Minibinder design against Octopus LYR motif-containing protein 2

Sequence of the target, LYR motif-containing protein 2 from Octopus: MSPGQQFVPTLQHFILRGEVIKLYRQCLRTVYKMPKEQRTSMIEWVNQEFLLNKNLQDPEVIKMNITRGKTLLQKFKGSVQRAEVS

Starting minibinder: NKKSAKYFANFLFFKIYFPEIRAESLLKRVKNSPSPNPEIIKRLEKIIKALEKLAKELEKLQKSGKLDEKDQERIARKAEKYRAETLELAKEAQ

This is the structural model for those sequences.
Amino acid sequence: MSPGQQFVPTLQHFILRGEVIKLYRQCLRTVYKMPKEQRTSMIEWVNQEFLLNKNLQDPEVIKMNITRGKTLLQKFKGSVQRAEVS
Amino acid sequence: NKKSAKYFANFLFFKIYFPEIRAESLLKRVKNSPSPNPEIIKRLEKIIKALEKLAKELEKLQKSGKLDEKDQERIARKAEKYRAETLELAKEAQ
Repeated sequence: MSPGQQFVPTLQHFILRGEVIKLYRQCLRTVYKMPKEQRTSMIEWVNQEFLLNKNLQDPEVIKMNITRGKTLLQKFKGSVQRAEVS
Repeated sequence: NKKSAKYFANFLFFKIYFPEIRAESLLKRVKNSPSPNPEIIKRLEKIIKALEKLAKELEKLQKSGKLDEKDQERIARKAEKYRAETLELAKEAQ
């Protein structure tokens, strides 16, 4: 904690961190739909990013992360679903 | 495989944006520290700008349909370089 500012977890902060965890889990589920030979490096990368990002504390940064991540995940899911149908 | 290349292209945005967000968070923490290190700040600002430029390049190539595997590999390699530099800076800032 920085001396001029106290970090006090709020209900919103707890909710935002939970949404980050859900986002990483959804990203991982989507990677598991990939062909096996491409899956391993993607899984390792996602797991490392989750561990590195779970300690984000700034609500504004967390909100931007969630918003950007949700948009990107929708694009990723759409591409996987279309490939499965084809 | 064309289907695999399409999946990887969309995944590349994650490889750029998550390190960018972490670099932004670290920059804010360093700027608010008791003795902000100006060299770390300068390096983080360069990384953030480079990642933003890389994301715009990826989006342009993807929308135009010109994103090939060579560009994907190059973009992935650059994103990983900046991710690694951000991790090094986080250790230096501790």

All structures and changes in binding described here were predicted by computation, not measured.

1. F18H+K28R ranked lower than the starting design. In the binder's first helix, Phe18 had rested against the target's Leu23 and Trp45, while Lys28 only grazed the target's Asp58. The candidate could not be placed reliably on the target. A smaller, polar histidine may have suited the hydrophobic patch poorly, although its effect was not separated from that of K28R.

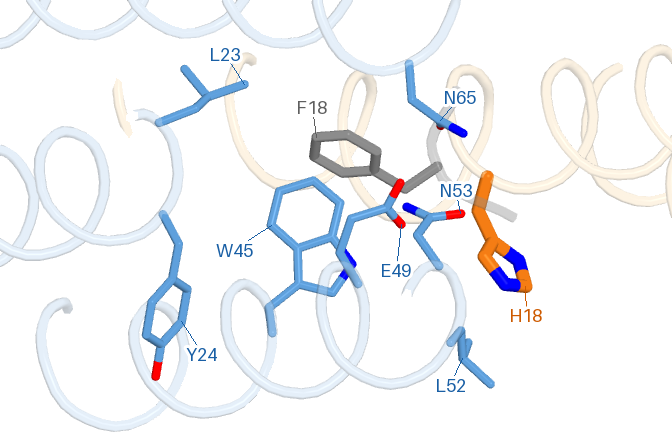
F18H near the target's Leu23, Trp45 and Glu49, with the old side chain in gray, the new one in orange and target residues in blue. These views use one predicted model apiece and draw its polar contacts as dashes; a bond that most other predictions lack is treated as absent in the text.

2. F11M+F18L was disfavored by the calculation relative to the starting design. Binder Phe11, also in the first helix, had lain among the target's Val31, Met42, Trp45 and Val46, with Phe18 further along the same face. Both replacements were hydrophobic, yet no dependable pose emerged, suggesting that ring shape mattered at one or both positions.

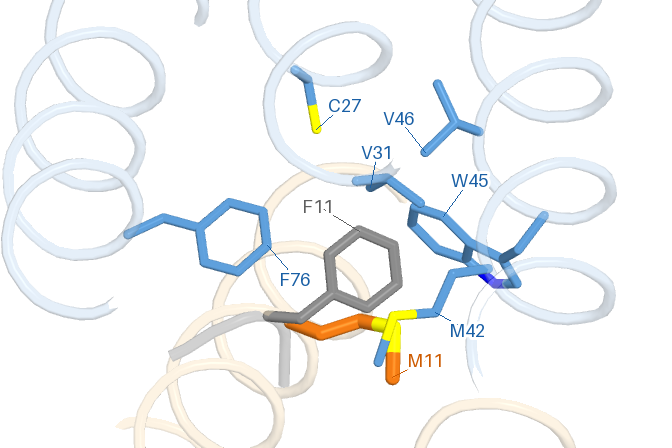
F11M laid onto the earlier design's pose, with the target's Val31, Met42, Trp45 and Val46.

3. Y7F+R22S was predicted to diminish binding compared with the starting design, and its position on the target was uncertain. Binder Tyr7 had touched the target's Met34 and Ala83. Binder Arg22 had formed a salt bridge with the target's Glu49, a hydrogen bond with Asn53 and a packing contact with Leu52. Serine lacks arginine's reach and charge, a plausible cost, but Tyr7's hydroxyl was removed at the same time.

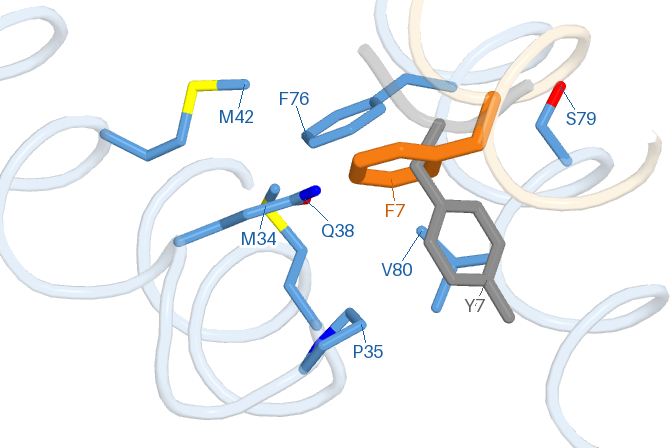
Y7F beside the target's Met34, Gln38 and Phe76.

4. With Y7Q+F18A, the candidate ranked below the starting design. The mutations removed the binder rings that had met the target's Met34 and Ala83 (position 7) and Leu23 and Trp45 (position 18). No trustworthy complex was obtained. Polar glutamine and tiny alanine probably could not cover those nonpolar surfaces as well.

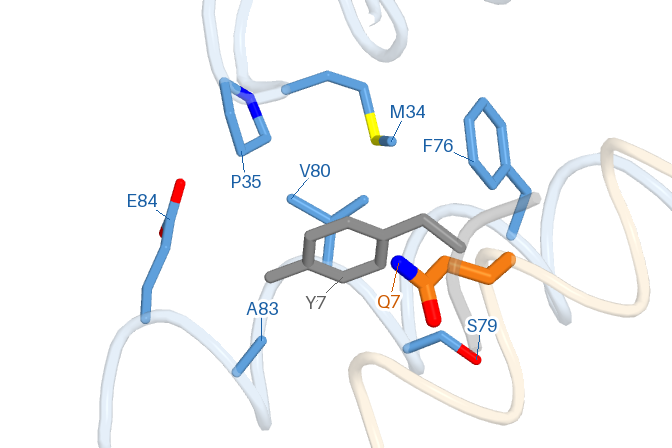
Y7Q laid onto the earlier design's pose, with the target's Met34, Phe76 and Ala83.

5. The calculation disfavored F11I+K28N against the starting design and left its pose unresolved. Because binder Lys28 had hardly reached the target's Asp58, the likelier cause was the loss of Phe11 from the target's Val31, Met42, Trp45 and Val46. Isoleucine is shorter and branches near the backbone, so it may not have filled the same space.

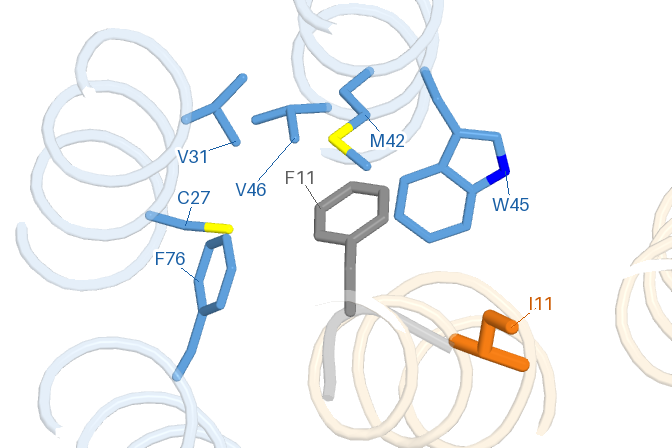
F11I laid onto the earlier design's pose, with the target's Val31, Met42, Trp45 and Val46.

6. Y17R+E80D ranked lower than the starting design, with no reliable placement. Binder Tyr17 had leaned on the target's Arg68 and Leu72, whereas Glu80, in the binder's third helix, just brushed the target's Trp45. Arginine at position 17 would have put a positive charge beside the target's own Arg68, possibly trading packing for repulsion.

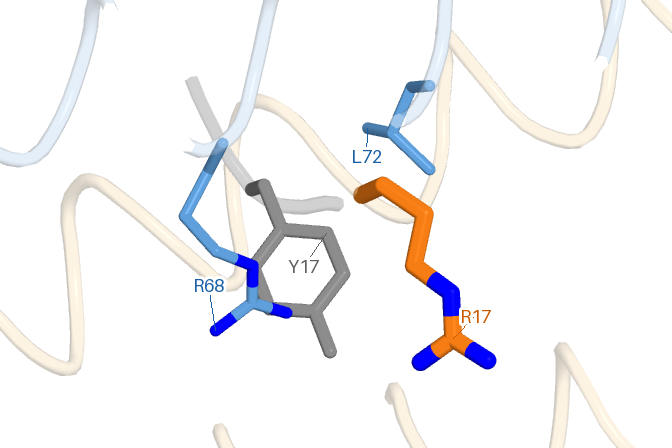
Y17R next to the target's Arg68 and Leu72.

7. For R22Y+L87W, predicted binding was diminished relative to the starting design. Binder Arg22 and third-helix Leu87 had both contacted the target's Leu52, and Arg22 had also engaged the target's Glu49 and Asn53. Tyrosine could not replace the salt bridge, and tryptophan may have crowded the site, but the model was too uncertain to show either effect. The starting design remained the best design so far.

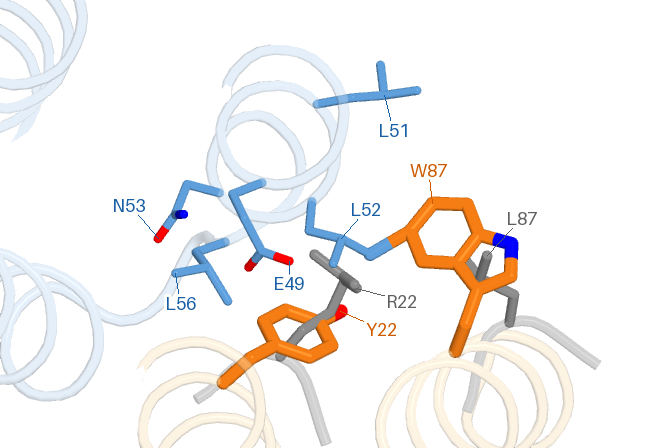
R22Y+L87W around the target's Glu49, Leu52 and Asn53.

8. F13L+Y17F ranked far higher than the starting design. Binder Leu13 settled against the target's Leu72, which Phe13 had only skimmed. Phe17 kept the tyrosine's contacts with the target's Arg68 and Leu72 and added Leu23, Asn65 and Gly69. Without a hydroxyl needing a polar partner, the ring could presumably sit deeper.

Elsewhere, binder Tyr7 took over from Ser4 in hydrogen bonding to the target's Gln38 and also reached the target's Phe76. Binder Phe8 gained contact with Gln38, while Phe11 left the target's Trp45. Neither mutation was tested alone, and both were carried forward in the best design so far.

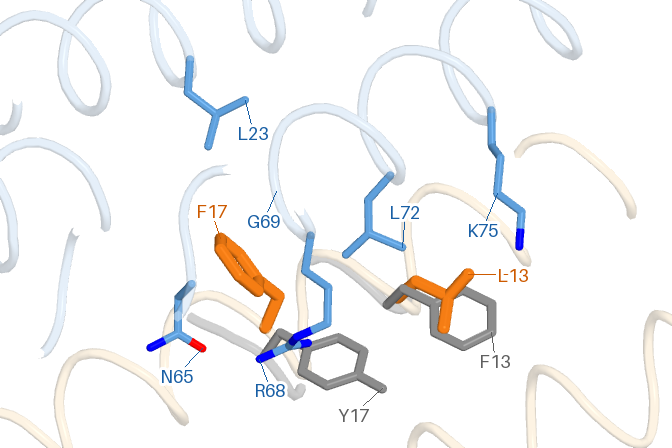
F13L+Y17F with the target's Leu23, Asn65, Arg68, Gly69 and Leu72.

9. F17Y+E20L was strongly disfavored by the calculation compared with candidate 8. With the hydroxyl restored, binder residue 17 again touched only the target's Arg68 and Leu72, and the contacts that binder Tyr7 and Phe8 had gained disappeared. This reversal supported a preference for phenylalanine. However, binder Glu20's salt bridge to the target's Arg68 was also lost, and Leu20 found no lasting partner, so either mutation could have been responsible.

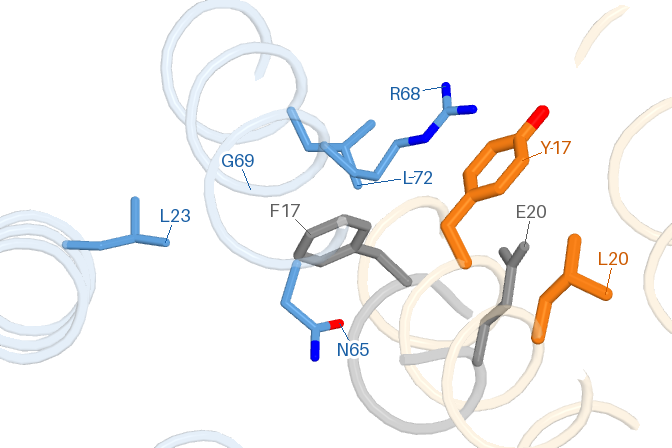
F17Y+E20L with the target's Leu23, Asn65, Arg68, Gly69 and Leu72.

10. K3Q+R83P was predicted to diminish binding greatly relative to candidate 8, and no credible pose was found. Lys3, near the binder's N-terminus, had hydrogen bonded to the target's Ser86. Third-helix Arg83 had lain against the target's Trp45 and paired with its Glu49. Proline removed that charge and, lacking a backbone amide hydrogen, may also have disrupted the helix.

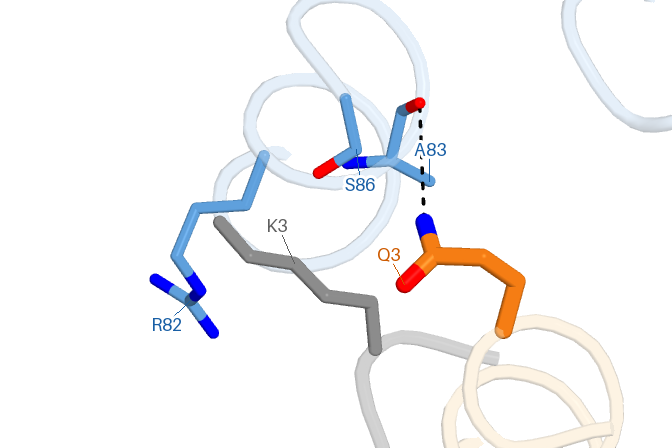
K3Q near the target's Arg82, Ala83 and Ser86.

11. F14L+E24L was predicted to boost binding greatly over candidate 8. In the binder's first helix, Phe14 had contacted the target's Cys27, Leu72, Leu73 and Phe76, of which Leu14 kept only Leu72 and Phe76. Binder Leu24 retained Glu24's contact with the target's Val61 but gave up its hydrogen bond to Asn65. Binder Lys3 and Ser25 gained the target's Ala83 and Leu56, respectively, while Phe11 lost the target's Val31 and Phe17 its Leu23.

The contacts alone did not explain so large a gain. A smaller residue 14 may have let the helix seat more comfortably, or leucine may have suited the target's nonpolar Val61 better than glutamate. Both mutations were kept, making this the best design so far.

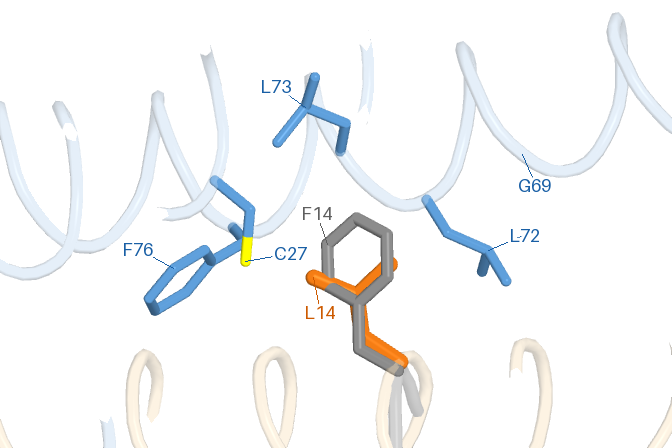
F14L among the target's Cys27, Leu72, Leu73 and Phe76.

12. F11I+K15W ranked far lower than candidate 11 and could not be positioned with confidence. Binder Phe11 had been nestled against the target's Met42, Val46 and Phe76, and binder Lys15 against its Trp45. As in candidate 5, isoleucine may have been a poor substitute for the ring, while a rigid tryptophan may not have fitted where flexible lysine had.

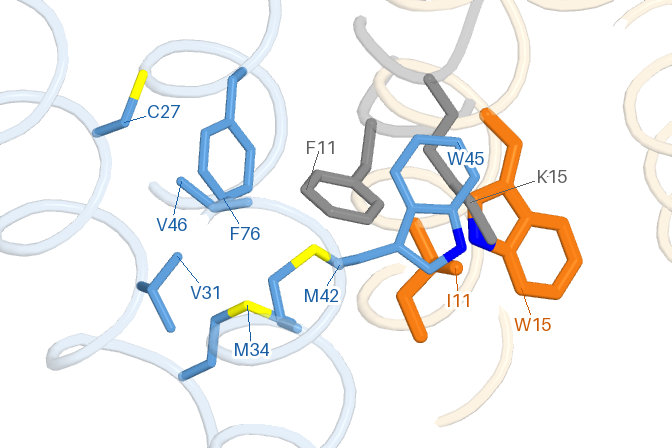
F11I+K15W with the target's Met42, Trp45, Val46 and Phe76.

13. The calculation strongly disfavored L13T+P19R against candidate 11. Binder Thr13 lost leucine's contact with the target's Leu72 and only brushed its Ser79. Binder Arg19 stayed on the target's Trp45 and formed a salt bridge with Glu49, both of which Pro19 had touched. Meanwhile, binder Arg22, Leu24 and Arg83 lost the target's Asn53, Val61 and Trp45, respectively. The new salt bridge apparently did not offset the lost packing, and removing proline may also have changed the shape of the first helix.

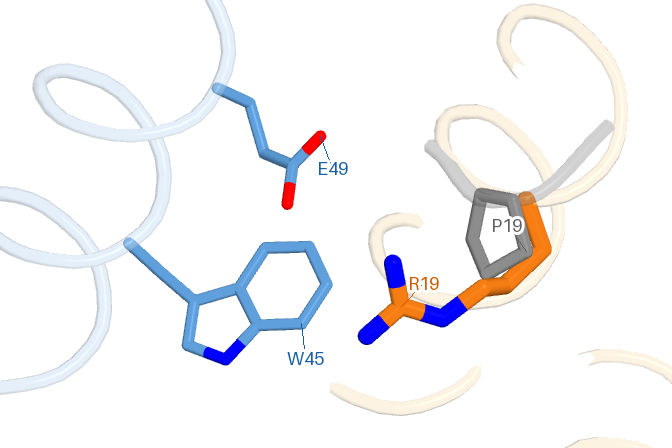
P19R with the target's Trp45 and Glu49, with the old binder laid onto the new pose.

14. With K28F+Q62I, predicted binding was sharply diminished relative to candidate 11. Binder Lys28 had by then formed a salt bridge with the target's Asp58, and second-helix Gln62 had lightly touched the target's Lys75. Neither hydrophobic replacement held a consistent contact, and binder Pro19 came away from the target's Trp45 and Glu49. Losing the charge pair was a plausible cause, though it was not isolated.

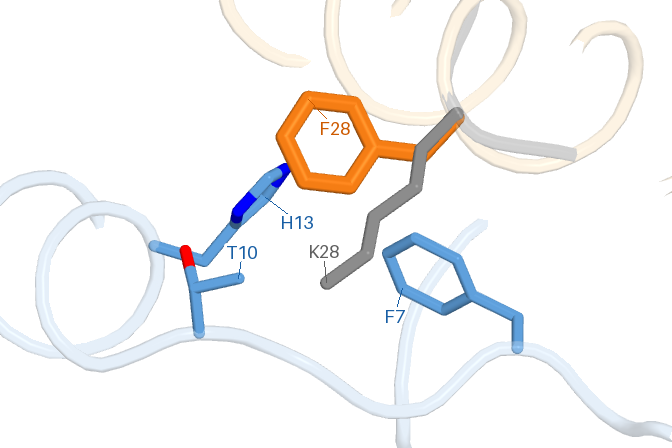
K28F with the target's Phe7, Thr10 and His13, with the old binder laid onto the new pose.

15. N10L+R83N ranked far below candidate 11, without a dependable model of the complex. Binder Asn10 had packed against the target's Lys75 and Phe76 and hydrogen bonded to the Lys75 backbone and to Ser79, bonds that a leucine side chain cannot make. Asparagine at binder position 83 was uncharged and probably too short to replace arginine at the target's Trp45 and Glu49.

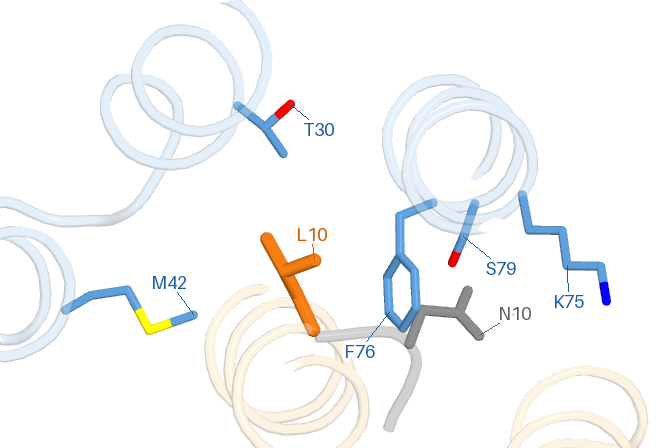
N10L beside the target's Lys75, Phe76 and Ser79.

16. R22W+S25G was disfavored by the calculation compared with candidate 11. Binder Trp22 preserved arginine's packing against the target's Leu52, Asn53 and Leu56 but not its salt bridge to Glu49. Where Ser25 had rested on Leu56, binder Gly25 only skimmed the target's Leu56, Asp58 and Val61. Binder Leu14 gained the target's Leu73, apparently too little to compensate for the missing charge or for glycine's tendency to loosen a helix.

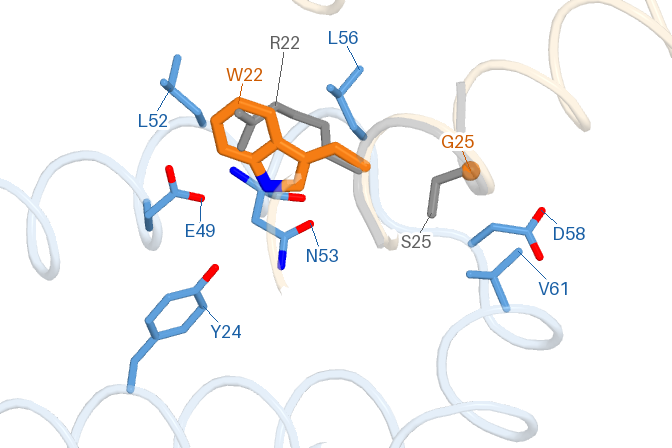
R22W+S25G with the target's Glu49, Leu52, Asn53, Leu56 and Asp58.

17. F11Y+P19D was predicted to diminish binding greatly relative to candidate 11. The binder shifted, and Tyr11 lay against the target's Trp45 instead of its Met42, Val46 and Phe76. Binder Asp19 kept no stable contact, while Lys3 lost its packing on the target's Ala83 and Ser86 and Tyr7 its hydrogen bond to the target's Gln38. The hydroxyl may have been unwelcome in the nonpolar pocket, and aspartate may have been repelled by the target's Glu49.

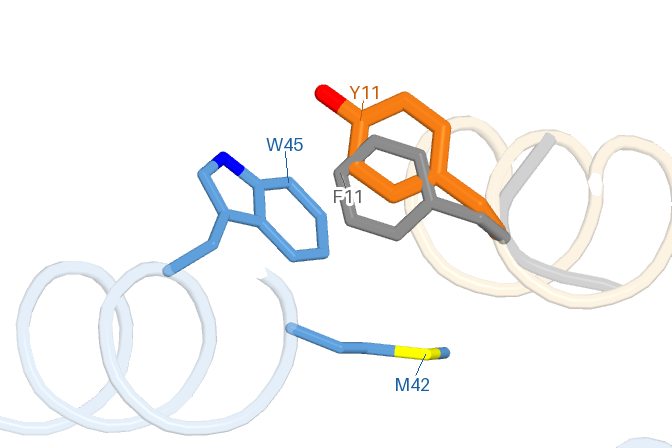
F11Y with the target's Met42 and Trp45, with the old binder laid onto the new pose.

The best design overall was candidate 11, which carried F13L+F14L+Y17F+E24L and ranked far higher than the starting design, with a confidently predicted interface.

Final sequence: NKKSAKYFANFLLLKIFFPEIRALSLLKRVKNSPSPNPEIIKRLEKIIKALEKLAKELEKLQKSGKLDEKDQERIARKAEKYRAETLELAKEAQ

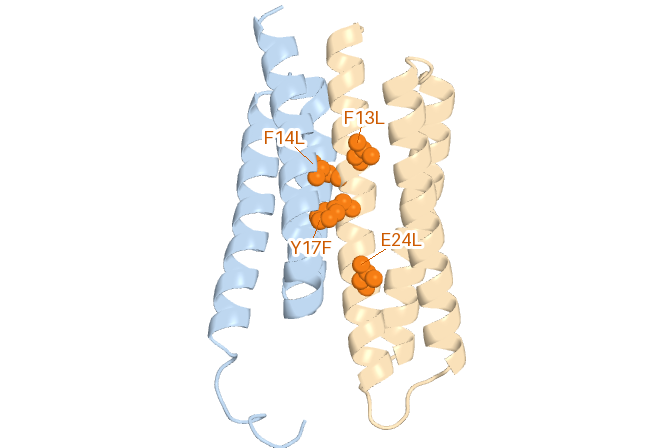
The final complex, with the target in pale blue, the binder in pale orange and side chains that differ from the start as orange spheres.

The predictions favored a binder whose first helix presented a closely fitted hydrophobic face, although mutations were always paired and single-position preferences remained inferences. That face had Phe11 against the target's Met42, Val46 and Phe76, and Phe18 against its Tyr24, Trp45 and Glu49. It also had Phe17 by the target's Asn65, Arg68, Gly69 and Leu72, leucines rather than rings at 13 and 14 by the target's Leu72, and Leu24 on its Val61. Binder Lys15 and Pro19 lay on the target's Trp45.

Around this core, the favored design kept polar partners: binder Tyr7 for the target's Gln38, Asn10 for its Lys75 backbone and Ser79, Glu20 for its Arg68, Lys28 for its Asp58, and both Arg22 and Arg83 for its Glu49. The calculation disfavored candidates that replaced Phe11 or Phe18, put tyrosine or arginine at 17, replaced Pro19 with a charged residue, or removed those charge pairs and hydrogen bonds.